Biochemist: A phenylalanine sits on a loop of this target, beside strands rich in valine and leucine. The protein is a TrkA C-terminal domain-containing protein from Ilumatobacter, possibly just one domain of it.

The target sequence: MAAVTVFGTVGDRLLSLSLLDVIYQGAGETLRAVNLHDESGPLVLALRPPGDNFIINPTGDYRLEPGHVIVAVGTDQDLLRLENLAKGSS

The starting minibinder, 93 residues long: PPKIENPRVRIVIRFKDGSVQLVSEGPLETAAEAMVALHELMKALFDIPGLSRKEALNILAPVTAGVLNAKENRTALRMKIESENFTVEVEVT

Backbone model:
Amino acid sequence: MAAVTVFGTVGDRLLSLSLLDVIYQGAGETLRAVNLHDESGPLVLALRPPGDNFIINPTGDYRLEPGHVIVAVGTDQDLLRLENLAKGSS
Amino acid sequence: PPKIENPRVRIVIRFKDGSVQLVSEGPLETAAEAMVALHELMKALFDIPGLSRKEALNILAPVTAGVLNAKENRTALRMKIESENFTVEVEVT
């Protein structure tokens, strides 16, 4: 699934926020371990486990596995961090 | 149920004073089209006076999942999310 960024004018704060979807290809870390479960950084709106439907309201203990689609809201910096995280590593 | 061939999404906000805002209406064939509709909803919610960021995102999250699931599965969707002063209505047909 490709990353999609949509821009628009809604007010000062909304000019800095975008929606993004990415496919997670990382090492199977929890949302808390990668800082996707607090109010600092991108906010996860929805997750799709591979072969399943999108879910909402995951806890910090939710474990991301390769193939999850993550839909998030955040600043450009937040979403860049999310994209880099999703690319995965060793 | 049979899959929808050319899905379309329509999102409106109905306020208690009787006014109605058409937030988004269009095809729901691609992820990009879905994200446009969801971004339009985010913008509309953040423009509602007195609605906090947390409240707006609590509405946006279930709509995001519902719309993306309807797109992926090519299934119909009807959602109504009621708040104190307005209702968000989402339809995929």

How do they meet?

Structural biologist: Two binder helices lie against the target. The first covers strand residues such as Val4, Val6 and Leu17, while the second runs from Leu43 and Leu45 to that loop residue, Phe54. Every structure and outcome here comes from a prediction, and none from an experiment.

Biochemist: The first trial changes binder methionine 42 to leucine and asparagine 69 to arginine. What happens?

Structural biologist: The pair is predicted to be very harmful. Met42, in the first helix, rests on target Val73. Asn69, in the second, touches target Asn53 and Phe54 and hydrogen-bonds to the Phe54 backbone. The variant has no reliable placement, and either mutation could be responsible.

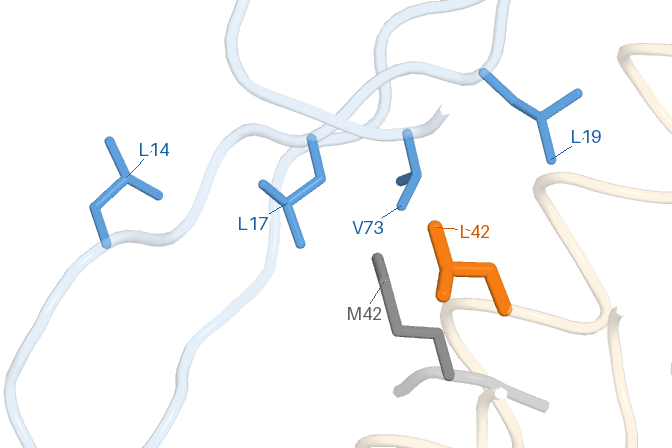
Methionine 42 to leucine near target Leu17, Leu19 and Val73, with the old side chain gray, the new one orange and target residues blue. These views use one predicted model apiece and draw its polar contacts as dashes; the text goes by what most predictions agree on, which may be fewer bonds.

Biochemist: What about arginine 53 to glutamate, in the binder's second helix?

Structural biologist: That is predicted to be helpful. Binder Arg53 sits close to target Arg13, positive against positive, whereas glutamate forms a salt bridge with it. Trading repulsion for attraction probably explains the gain. Binder His39 also picks up target Gly8, and binder Leu57 reaches target Leu45. This becomes the best design so far.

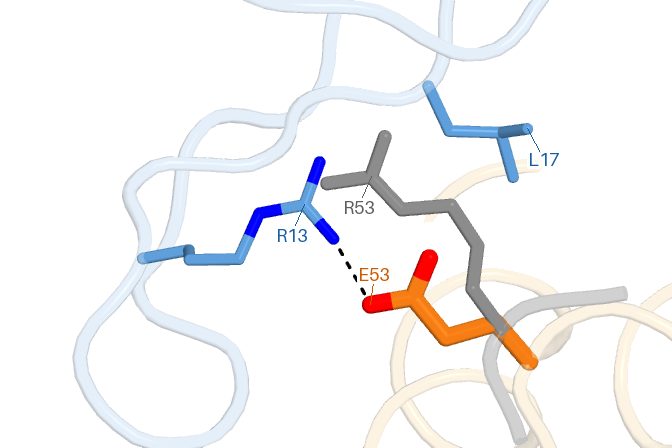
Arginine 53 to glutamate, with target Arg13 and Leu17.

Biochemist: Building on that, proline 62 to leucine with asparagine 69 to glutamine?

Structural biologist: Very harmful, the prediction says, and no dependable pose emerges. Pro62, in the second helix, lies against target Ile56. Glutamine keeps the amide of Asn69 but adds a carbon, which might misplace the backbone hydrogen bond, though the leucine could also be at fault.

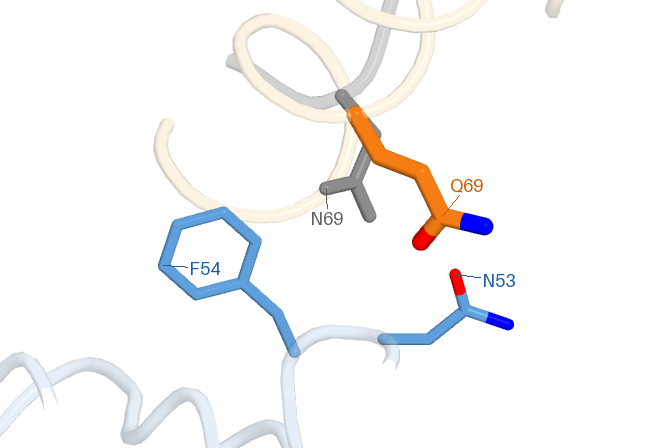
Asparagine 69 to glutamine, with target Asn53 and Phe54.

Biochemist: And alanine 61 to glutamate on its own?

Structural biologist: It is predicted to be severely harmful. Ala61, in the second helix, nestles against target Leu45 and Ile56, and with glutamate the binder finds no convincing position. I infer that this greasy spot cannot take the added bulk, the charge, or both.

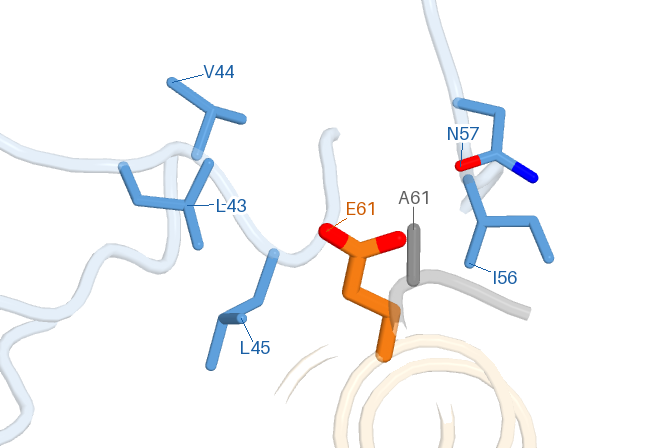
Alanine 61 to glutamate, with target Leu43, Leu45 and Ile56.

Biochemist: How do asparagine 69 to tyrosine and glutamate 72 to aspartate fare?

Structural biologist: Together they are predicted to be very harmful, leaving the pose uncertain. Glu72, in the second helix, forms a salt bridge with target Arg48, and aspartate keeps its charge with less reach. Tyrosine replaces a small amide with a large ring, the more drastic change, but this trial cannot separate them.

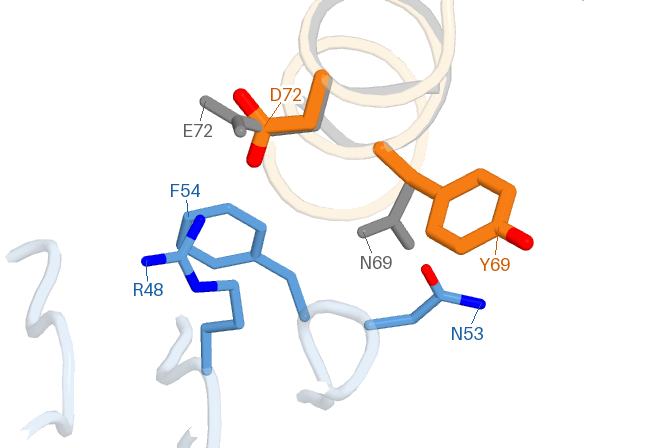
Asparagine 69 to tyrosine and glutamate 72 to aspartate, overlaid on the earlier pose, with target Arg48, Asn53 and Phe54.

Biochemist: Phenylalanine 46 to histidine, plus asparagine 69 to aspartate?

Structural biologist: The predicted effect is strongly harmful. Phe46, in the first helix, covers target Val10 and Leu15, and histidine is smaller and more polar. Aspartate has asparagine's shape but cannot donate a hydrogen bond. Either might explain why no clear pose remains.

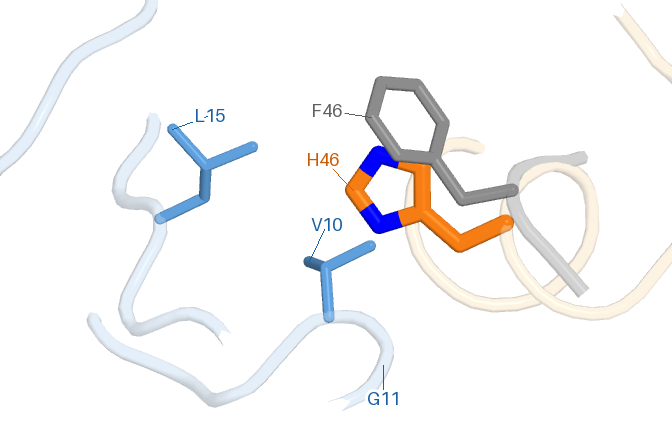
Phenylalanine 46 to histidine, overlaid on the earlier pose, with target Val10 and Leu15.

Biochemist: Suppose it is phenylalanine 46 to isoleucine, with asparagine 69 to tyrosine.

Structural biologist: That is also predicted to be very harmful. Isoleucine is hydrophobic but lacks the flat ring that meets target Val10 and Leu15, while tyrosine removes the amide beside target Phe54. With no trustworthy complex, the blame stays unassigned.

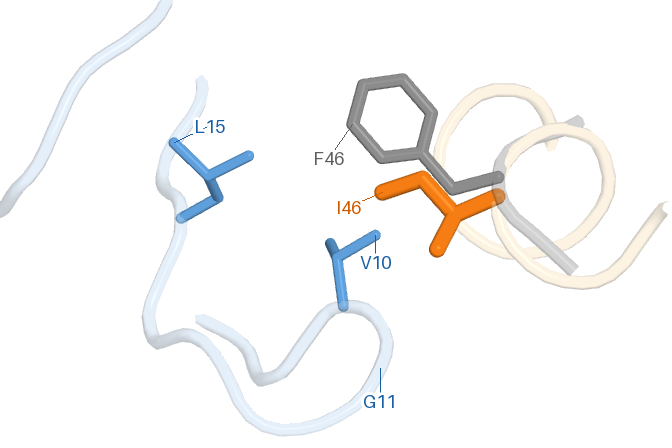
Phenylalanine 46 to isoleucine, overlaid on the earlier pose, with target Val10 and Leu15.

Biochemist: What comes of methionine 42 to arginine and asparagine 69 to glutamine?

Structural biologist: They come out as highly harmful in the prediction, with no settled pose. In the best design so far, Met42 touches target Leu15 and Val73, so arginine would bring a charge among nonpolar groups. Binder Asn69 changes too, which confounds that reading.

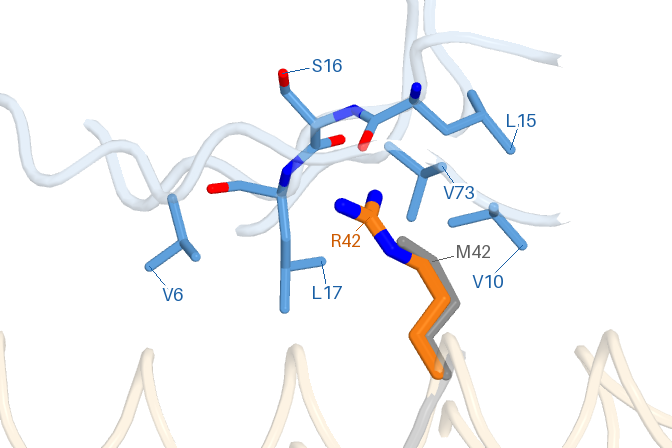
Methionine 42 to arginine, overlaid on the earlier pose, with target Leu15, Leu17 and Val73.

Biochemist: And phenylalanine 46 to isoleucine with alanine 65 to methionine?

Structural biologist: This combination is predicted to be very harmful. Ala65, in the second helix, sits against target Phe54, where methionine may not fit. The ring that covers target Val10 and Leu15 goes as well, and the binder cannot be placed reliably.

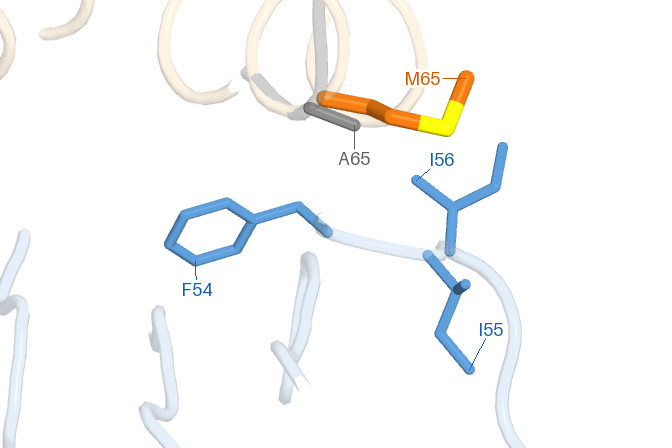
Alanine 65 to methionine, overlaid on the earlier pose, with target Phe54 and Ile56.

Biochemist: In the first helix, what about alanine 32 to arginine and histidine 39 to phenylalanine?

Structural biologist: These are predicted to be helpful, giving a new best design so far. His39 touches target Val6, Gly8, Ser16 and Leu17 and hydrogen-bonds to the Leu15 backbone. Phenylalanine gives up that bond and Ser16, keeps the rest, and adds target Phe7 and Val10. A nonpolar ring plausibly suits this greasy surface better. Ala32 only grazes target Val4, and arginine brushes Val4, Thr5 and Val6, so it may contribute too.

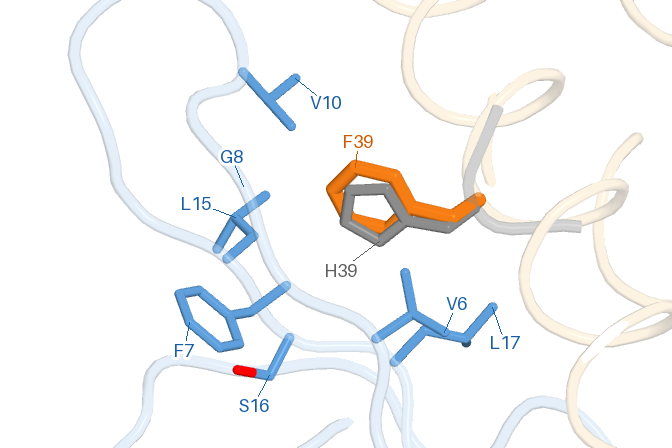
Histidine 39 to phenylalanine, with target Val6, Phe7, Gly8, Val10 and Leu17.

Biochemist: From there, glutamate 72 to asparagine?

Structural biologist: It is predicted to be harmless, with no real gain. The salt bridge to target Arg48 disappears, and asparagine merely skims Arg48 and Phe54. That bridge therefore seems dispensable. The best design so far keeps Glu72.

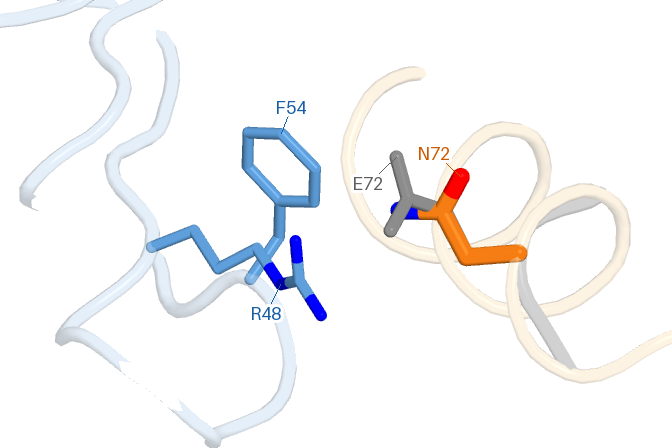
Glutamate 72 to asparagine, with target Arg48 and Phe54.

Biochemist: What do alanine 31 to aspartate and glutamate 72 to aspartate do?

Structural biologist: The prediction is harmless but no better, so neither is kept. In the first helix, Ala31 hardly reaches target Val4, whereas Asp31 rests on target Leu19. Asp72 retains the bridge to target Arg48, and binder Met35 gains target Val71. Tolerance of Asp72 here suggests that Tyr69 is the trouble in their earlier pairing.

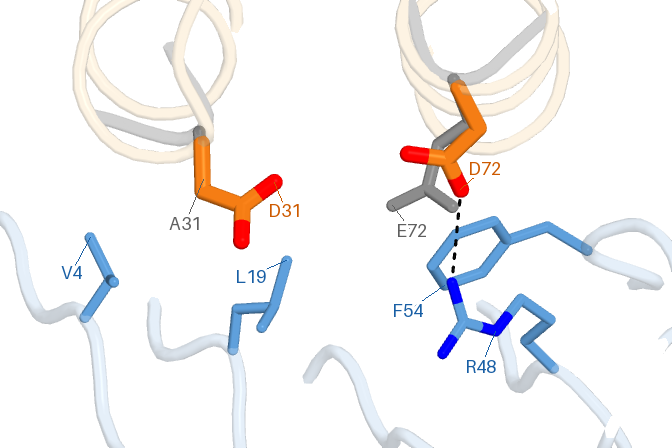
Glutamate 72 to aspartate and alanine 31 to aspartate, with target Val4, Leu19, Arg48 and Phe54.

Biochemist: Arginine 32 to glutamate, along with asparagine 58 to lysine?

Structural biologist: They are predicted to be neutral and are not carried forward. Glu32 lies against target Val4, replacing arginine's glancing contacts. Binder position 58, in the second helix, has no consistent partner either way. Tolerating a charge reversal hints that Phe39 matters more than Arg32 in their shared gain.

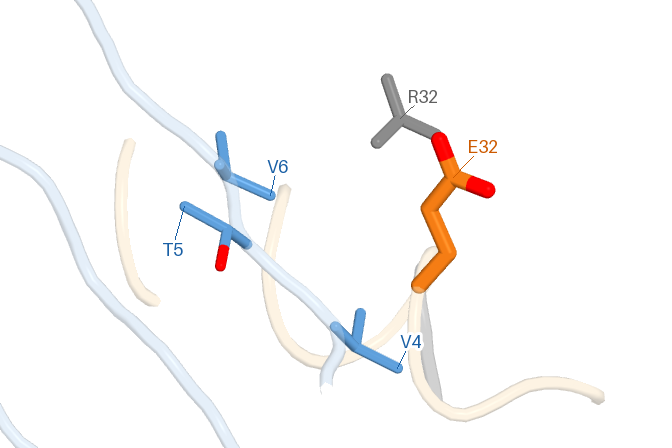
Arginine 32 to glutamate, with target Val4, Thr5 and Val6.

Biochemist: How about proline 62 to valine and threonine 87 to glutamate?

Structural biologist: This pair is predicted to be helpful and joins the best design so far. Val62 touches target Ile56 more lightly than proline does, and position 87, in the binder's fourth strand, has no lasting target contact before or after. Binder Arg32 gains a hydrogen bond to the target's Thr5 backbone, while binder Met42 and Phe46 lose target Leu15. These contacts do not clearly explain the gain. Removing a proline may steady the helix, but neither mutation appears alone.

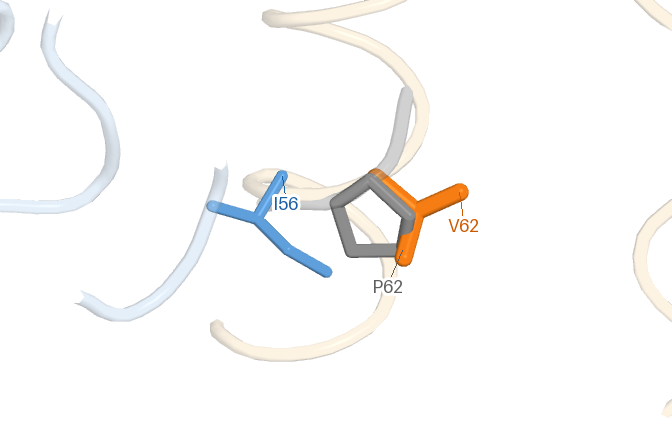
Proline 62 to valine, with target Ile56.

Biochemist: On that background, phenylalanine 46 to asparagine with alanine 65 to leucine?

Structural biologist: Very harmful is the predicted result, with no credible pose. Asparagine offers little of the nonpolar surface that Phe46 presents to target Val10, and leucine may crowd target Phe54 where alanine fits.

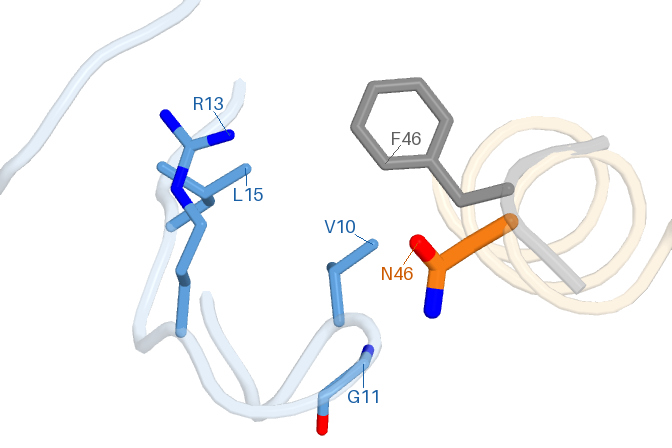
Phenylalanine 46 to asparagine, overlaid on the earlier pose, with target Val10, Arg13 and Leu15.

Biochemist: And glutamate 53 to tyrosine with alanine 65 to leucine?

Structural biologist: They are predicted to be seriously harmful, and the placement becomes doubtful. Tyrosine cannot keep the salt bridge to target Arg13. Still, the starting design docks without that bridge, so I suspect the extra bulk against target Phe54.

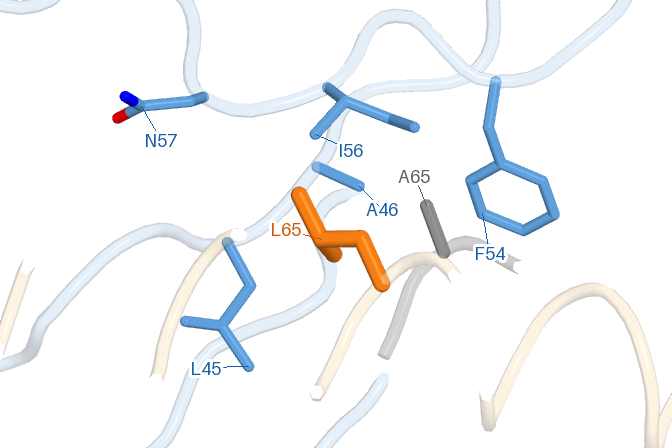
Alanine 65 to leucine, with target Leu45, Phe54 and Ile56.

Biochemist: What about phenylalanine 46 to lysine and alanine 61 to glutamate?

Structural biologist: The prediction is very harmful, again without a firm pose. Both put charges onto hydrophobic patches, lysine at target Val10 and glutamate at target Leu45 and Ile56. Glu61 alone is damaging in the earlier trial, so this says little about lysine.

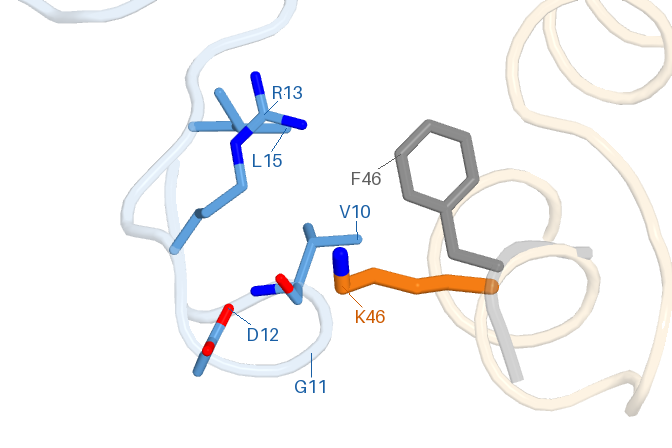
Phenylalanine 46 to lysine, overlaid on the earlier pose, with target Val10, Asp12 and Arg13.

Biochemist: Which design is best overall?

Structural biologist: The one carrying Arg32, Phe39, Glu53, Val62 and Glu87. It is predicted to be far better than the start, with a confidently modelled interface.

Its sequence: PPKIENPRVRIVIRFKDGSVQLVSEGPLETAREAMVALFELMKALFDIPGLSEKEALNILAVVTAGVLNAKENRTALRMKIESENFEVEVEVT

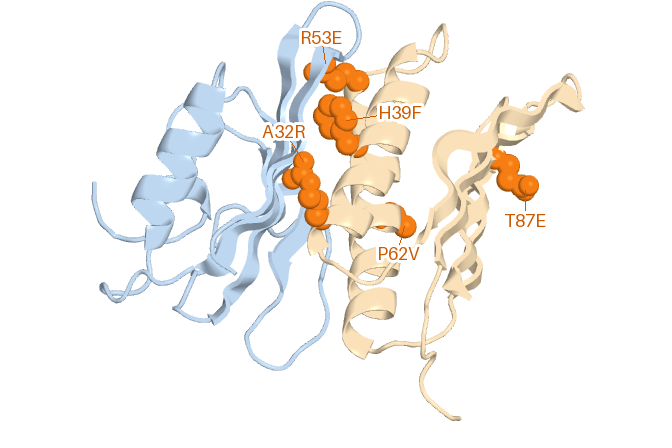
The whole final complex, with the target pale blue, the binder pale orange and side chains that differ from the start as orange spheres.

Biochemist: So what does this target want from a binder?

Structural biologist: The predictions favor a broad hydrophobic face with a few well-placed polar groups. On the binder's first helix, Met35, Phe39, Met42 and Phe46 cover target Val4, Val6, Val10, Leu17, Leu19 and Val73. On the second, Leu57, Leu60, Thr64 and Leu68 meet target Leu43, Leu45, Val71 and Phe54, with small alanines at 61 and 65.

They also favor an acid at binder position 53, facing target Arg13, and asparagine at 69, bonding to the target's Phe54 backbone. Binder positions 31, 32, 58 and 72 look more forgiving.

The clearest things to avoid are a positive charge opposite target Arg13 and glutamate at binder position 61. Every variant replacing binder Met42, Phe46, Ala65 or Asn69 also fares badly, but always with a second mutation, so keeping each is a cautious inference from the predictions.